An isoleucine on a helix of the target, an archaeal Trm112 family protein, offers a hydrophobic surface where the N terminus and second strand of a 72-residue minibinder meet. Most of the remaining site is made of loops.

Target sequence: MCKLKYRLMDILACPMCRNFPLRLIVFSRDSRYSVKETMRCELYCSYHDGLIEQLKETNCKECYSFEITDGLLICQRCGRWYAIIDEIPIMLPDNFRDRKREREFVERWGDKIPPEILKTLSME

Starting binder sequence: LREEIRSFVASQKRYFEKPEPVEFDVEAEVERVLRLMERAKPGEIVSRPLEFRNKNGKLIGASLAMMRRPRQ

The predicted pose of the binder on its target:
Amino acid sequence: MCKLKYRLMDILACPMCRNFPLRLIVFSRDSRYSVKETMRCELYCSYHDGLIEQLKETNCKECYSFEITDGLLICQRCGRWYAIIDEIPIMLPDNFRDRKREREFVERWGDKIPPEILKTLSME
Amino acid sequence: LREEIRSFVASQKRYFEKPEPVEFDVEAEVERVLRLMERAKPGEIVSRPLEFRNKNGKLIGASLAMMRRPRQ
């Protein structure tokens, strides 16, 4: 079973407008005990939410110990967003988006969504 | 790199397999993405549609867009 790690955000871009990086907001994650080896991200660290070139230190052992189960990916260029549900980043083109599931997702996690972002999601 | 690509592609397959299995060769797609990454210049975004068919034959799918990093 493939696990969703923060490190994926070092390569994942918006499938519609191709902007990189996507902003990650984690609602739920599982932790694992120990990680033998880690590798620092090359461009963007979603765990510390910053460009690698602007970060002095990164806690990669802690980062690798987590597996993301639920969250939100936001493209800050076009404003599109993509849910993470049950370790799956749901990266659908606009014409395949499931608005009922999206509404349910916003209702479930609304308390954890920053107010400025929640307003944008609700207007869609 | 390979592990991140596989994780993403496999997750998209899992999303579409509910409630029934979907025929999709994850490893072949991983290899296709890796070949595109090798040909891309650092800083470019590699893009591919991920096409699945449901039990009725209707085309459904996700999109993949990934950064070609300088030291990959």

That isoleucine is I11. All structures here are computed, and each change in binding expresses how a predictive model rates the mutant's interface, with nothing measured. Replacements are always made in the binder, on the best design so far, called the template.

## Mutant 1

F8A, Y15W and S47R are made together. In the template, F8 lies against target L8, L12, P89 and M91, Y15 meets target I88, I90, L92 and R101, and S47 hydrogen-bonds to target R18. This binder is predicted to be far weaker than the template. The model cannot place it reliably, so its contacts are unknown. Removing the F8 ring plausibly empties a hydrophobic patch, although the other replacements may contribute.

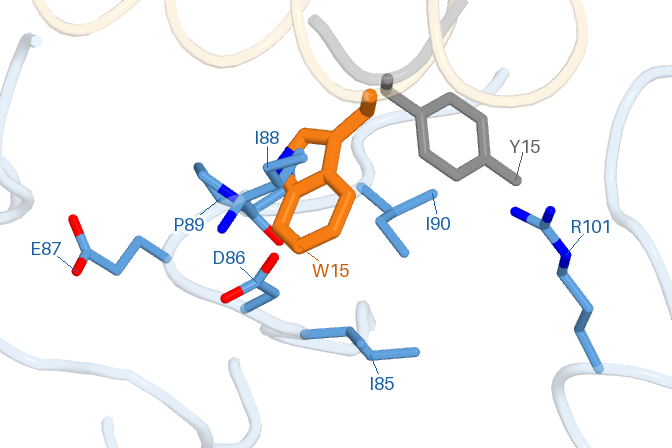
Y15W laid onto the template's pose, with the old side chain gray, the new one orange, and target residues including I88, I90 and R101 blue. In every panel, a dashed line is a polar contact in that particular model; the text counts only contacts that most of the models share.

## Mutant 2

I45S, S47Y and R69F alter the strands. Binder I45 touches target A13 and R18, S47 bonds to that same arginine, and R69 forms a salt bridge with target D10 beside I11, E42 and L43. The prediction is a far worse binder. Y47 rests on target R18, but S45 only grazes it, and F69 keeps its packing without the salt bridge. Lost bulk at 45 and lost polar bonding at 69 are both plausible causes.

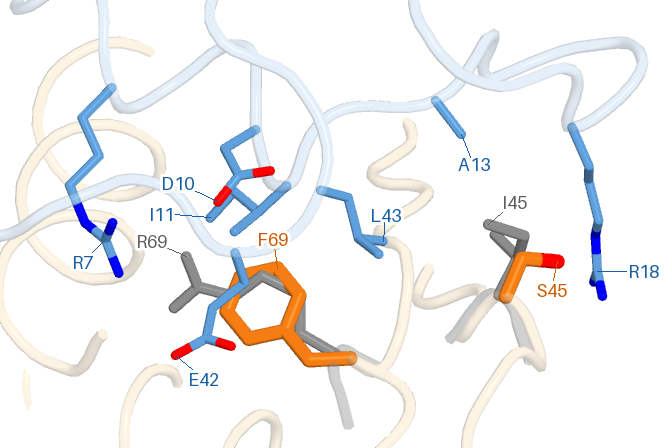
R69F and I45S with target D10, I11, A13, R18, E42 and L43.

## Mutant 3

R6W, L59V and P70I replace residues that respectively touch target C2, brush F96 and rest on L43. Introduced into the template, they produce a predicted loss in binding. W6 stays on target C2, V59 has no lasting contact, and I70 moves to target I11 and E42. The backbone pairing with target A13 passes from binder A65 to M66, while binder S63 loses its bond to target M91. This partial slip of the strand may explain the loss.

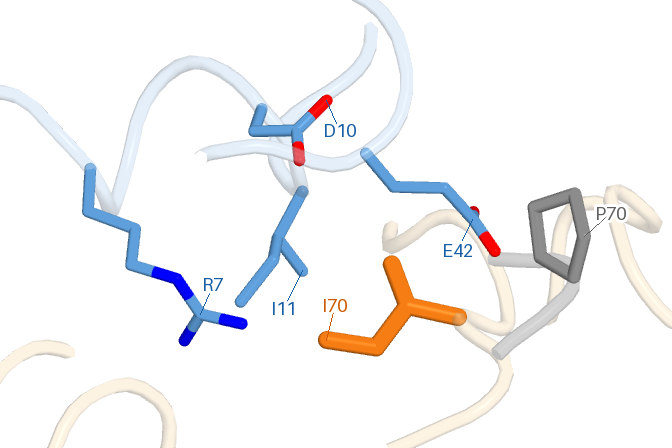
P70I near target R7, D10, I11 and E42, with the old binder laid onto the new pose.

## Mutant 4

S7W, F8N and A62I come next. Binder S7 touches target C2 and bonds to the K3 backbone, F8 occupies its hydrophobic patch, and A62 skims target M91, L92 and P93. When these replacements are modeled, the complex is destabilized. W7 lies on target C2 and L8, and I62 reaches target F96, but N8 retains only a faint contact with target L12. As in mutant 1, a smaller side chain seems a poor substitute for F8, though neither mutant isolates it.

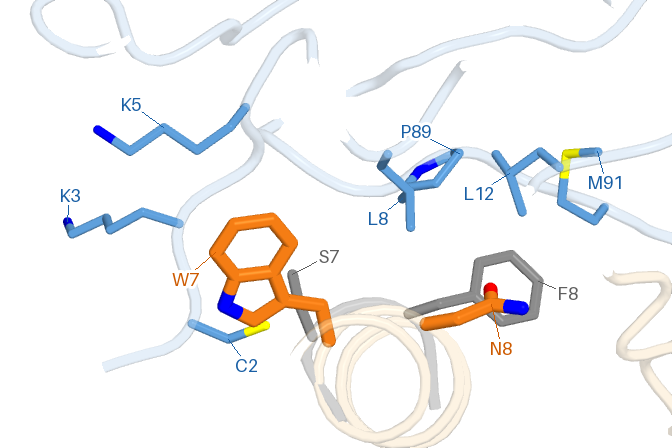
S7W and F8N with target C2, K3, L8, L12, P89 and M91.

## Mutant 5

R6L, A62G and S63N affect the contact with target C2, the light touch around P93, and a serine that meets target P15 and pairs with the M91 backbone. Predicted binding is comparable to that of the template, which is retained. L6 still touches target C2, G62 grazes target P93, and N63 hydrogen-bonds to the backbone of target P15. That new bond may offset those lost to target M91 and R18.

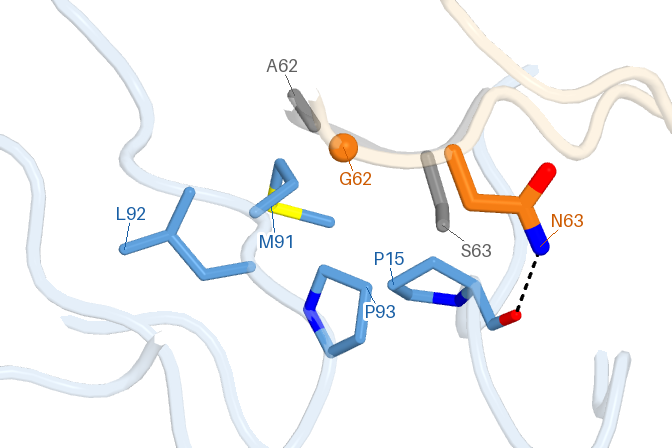
S63N and A62G with target P15, M91, L92 and P93.

## Mutant 6

G61Y puts a ring on a glycine that lightly touches target L92, P93 and F96. The model marks this as probably a worse binder. Y61 settles against target F96, but binder R69, farther along the strand, loses its packing on target D10 and L43. Accommodating the ring may displace the strand, so that a local gain costs contacts elsewhere.

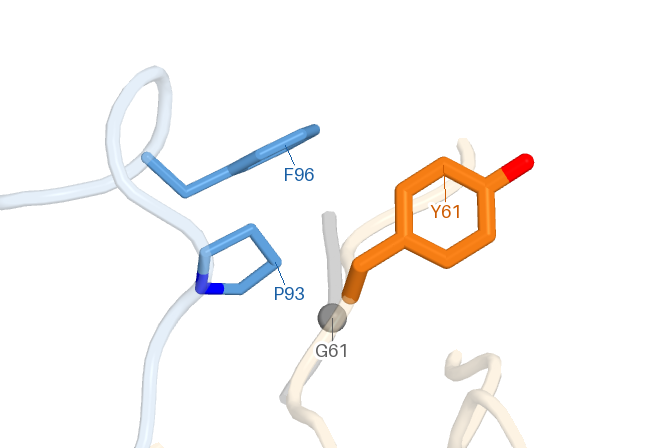
G61Y beside target P93 and F96.

## Mutant 7

F16W, I60T and R69N replace a ring on target L92, a slight contact with F96, and the salt bridge partner of D10. They produce no net change in predicted binding and are not carried forward. W16 spans target L92 and F96, T60 remains marginal, and N69 hydrogen-bonds to both the side chain and backbone of target D10. Unlike phenylalanine, an amide can donate hydrogen bonds, which may compensate for the missing charge.

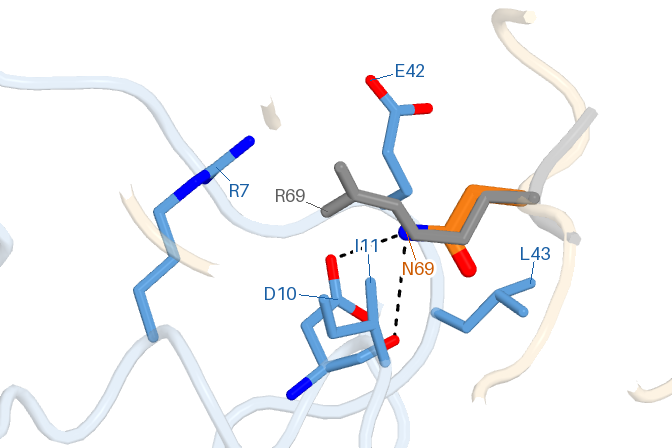
R69N among target R7, D10, I11, E42 and L43.

## Mutant 8

K18N changes a helix residue that has no persistent contact with the target. When it is modeled, the complex is essentially unaffected, and the template stays. N18 is likewise out of contact, which probably explains why the side chain matters so little.

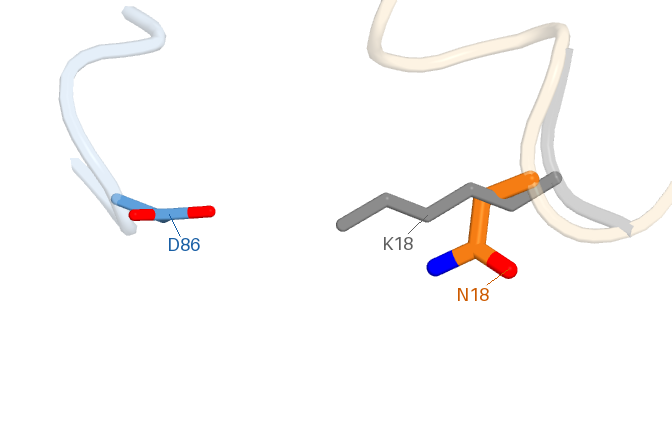
K18N shown with target D86.

## Mutant 9

Y15K replaces the tyrosine that covers target I88, I90 and L92 and hydrogen-bonds to R101. The resulting binder is predicted to be far weaker. K15 reaches only target I88 and I90, binder F16 leaves target L92, and binder R69 loses some packing as well. This single replacement suggests that a flexible, charged chain cannot match a broad ring on this largely hydrophobic surface, especially near the positive charge of target R101.

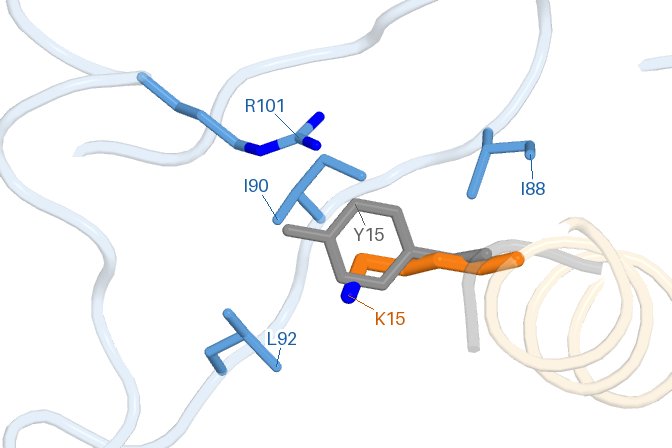
Y15K with target I88, I90, L92 and R101.

## Mutant 10

I5V, A62P and M66V are combined. Binder I5 grazes target I11, M66 rests on it, and A62 skims target M91 to P93. By prediction this is probably a better binder, and it becomes the template. V5 remains peripheral and P62 meets target F96. V66 takes over the backbone pairing with target A13 and also touches C14, P15 and R18, while binder L64 pairs with target M91 and contacts P15 and P93.

The strand has thus shifted register by a residue. Valine favors strands and proline restricts the backbone, so together they may secure a shift seen only in part in mutants 3 and 4.

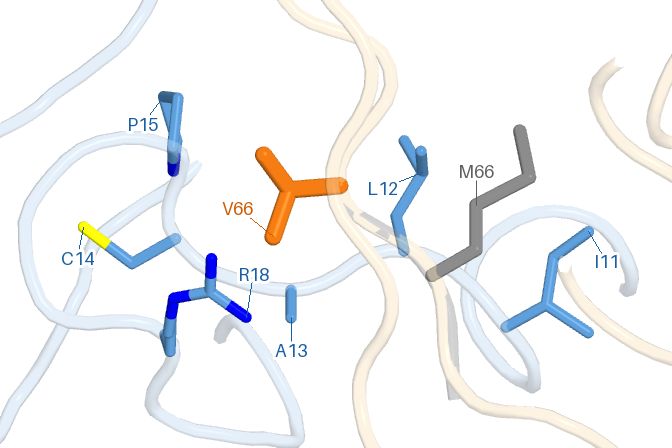
M66V with target I11, A13, C14, P15 and R18.

## Mutant 11

R71Q changes a residue near the C terminus that lies against target E42 and bonds to it through the binder backbone. Introduced into the template, it produces no net change in computed binding and is set aside. Q71 preserves both interactions, presumably because neither requires a positive side chain.

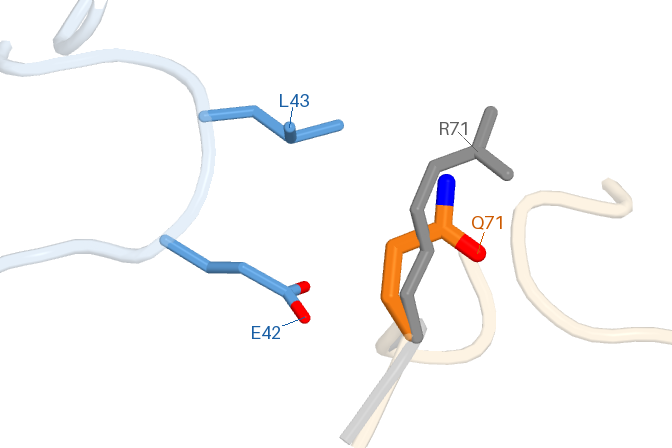
R71Q beside target E42 and L43.

## Mutant 12

L1F enlarges the N-terminal leucine, which touches target I11. In the model the complex is stabilized, and F1 joins the template. The ring keeps target I11 and extends to R7, D10 and E42. Even charged residues have nonpolar stems, and the broader aromatic face probably gains by covering these along with the isoleucine.

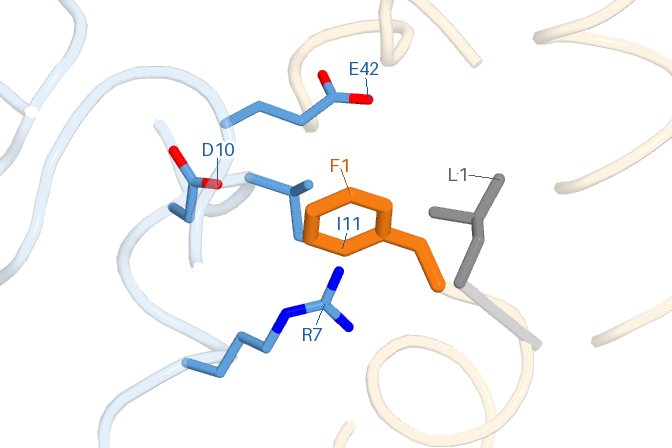
L1F with target R7, D10, I11 and E42.

## Mutant 13

F1L, L64Q and M67F replace that ring, the leucine on target P15 and P93, and a methionine on target I11 and L12. This binder is expected to be weaker than the template. L1 touches only target I11, Q64 scarcely reaches target P15 and loses the pairing with M91, and F67 keeps the methionine's partners. Undoing the previous gain likely accounts for some of the loss, and a polar residue at 64 may add to it.

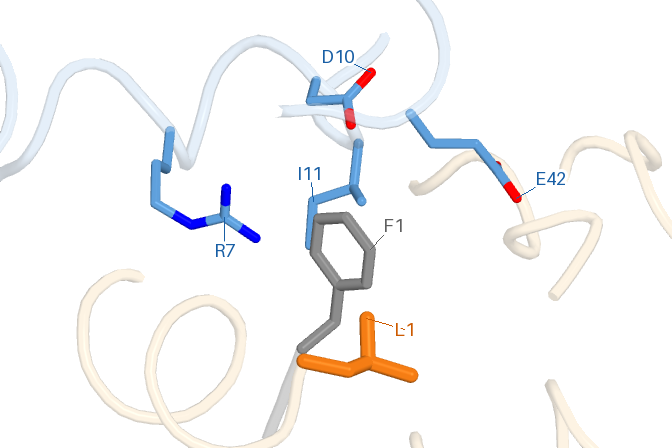
F1L with target R7, D10, I11 and E42.

## Mutant 14

P19K, M67F and R71Q are made together. Binder P19 has no stable target contact, M67 lies on target I11 and L12, and R71 now has a salt bridge as well as hydrogen bonds to target E42. The prediction points to a better binder, and all three replacements enter the template. K19 stays out of contact, F67 retains the same partners, and Q71 gives up the salt bridge while adding target L43. These contacts do not clearly explain the gain. A more regular helix without proline, or fuller packing at 67, might contribute.

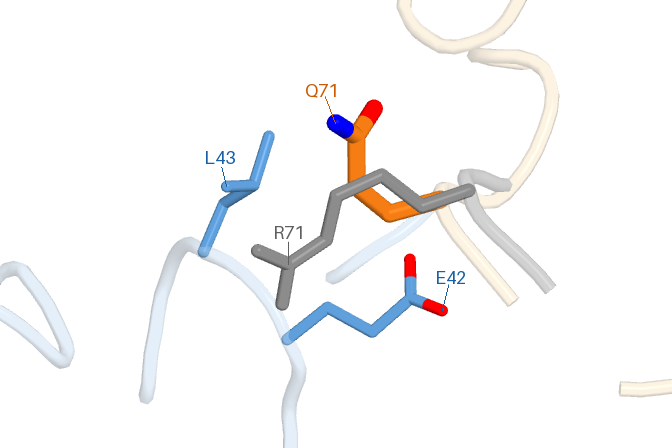
R71Q with target E42 and L43.

## Mutant 15

S11Y enlarges a small helix residue that sits against target I88. When it is modeled, the complex is destabilized. Y11 contacts target C2, K3, E87, I88 and P89, hydrogen-bonding to E87 and the C2 backbone. However, binder R6 leaves target C2, and binder S7 loses its bond to target K3. The ring may wedge the helix out of position despite its own added contacts.

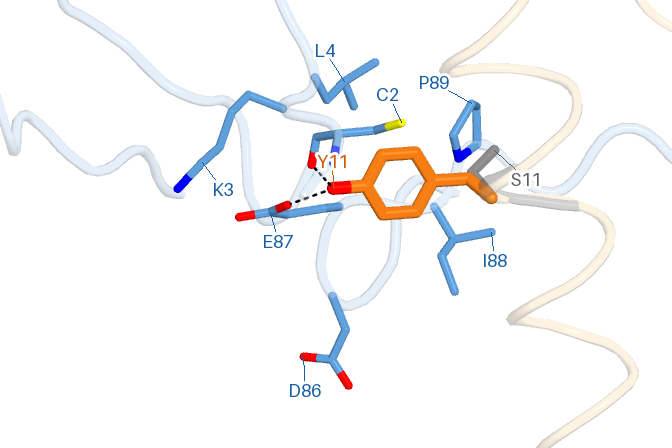
S11Y among target C2, K3, E87, I88 and P89.

## Mutant 16

I45V, L64Q and V66I alter residues that respectively rest on target A13 and R18, on P15 and P93, and on A13 and P15. Together they produce a predicted loss in binding. V45 and I66 keep their predecessors' contacts, whereas Q64 trades its packing and the pairing with target M91 for a hydrogen bond to the target P15 backbone. As in mutant 13, glutamine at 64 is a likely cause, though it is never tested alone.

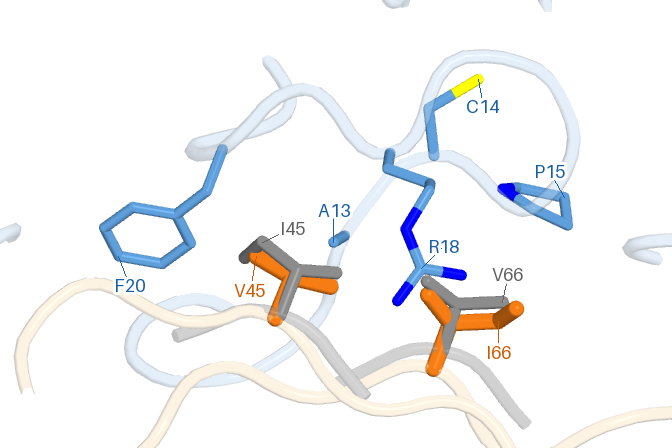
V66I and I45V with target A13, C14, P15, R18 and F20.

## What the target wants

The best design is mutant 14, which carries L1F, I5V, P19K, A62P, M66V, M67F and R71Q and is predicted to bind far better than the start.

Final binder sequence: FREEVRSFVASQKRYFEKKEPVEFDVEAEVERVLRLMERAKPGEIVSRPLEFRNKNGKLIGPSLAVFRRPQQ

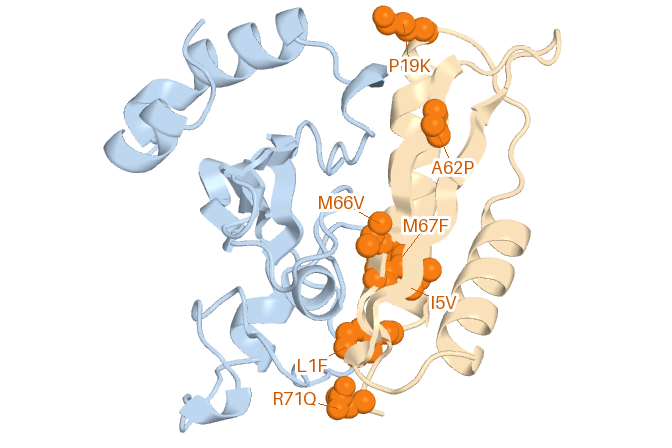
The final complex, with the target pale blue, the binder pale orange, and side chains that differ from the start as orange spheres.

The predictions favor a binder that covers the target's hydrophobic patches with aromatic rings: F1 around target I11, F8 on target L8, L12, P89 and M91, and Y15 on target I88, I90 and L92. Single replacements support positions 1 and 15, whereas the case for 8 rests on combined ones.

They also favor a strand whose backbone pairs with target M91 and A13 through nonpolar L64 and V66, supported by hydrophobic binder residues I45, P62 and F67. The acidic target residues D10 and E42 appear to suit a positive or hydrogen-bonding partner, supplied in the final design by binder R68. Positions 18 and 71 tolerate a neutral amide.

The models argue against lysine at 15, bulky rings at 11 and 61 and, less certainly, small or polar side chains at 8, 45 and 64. Added bulk seems most useful where it extends a contact without displacing the helix or strand.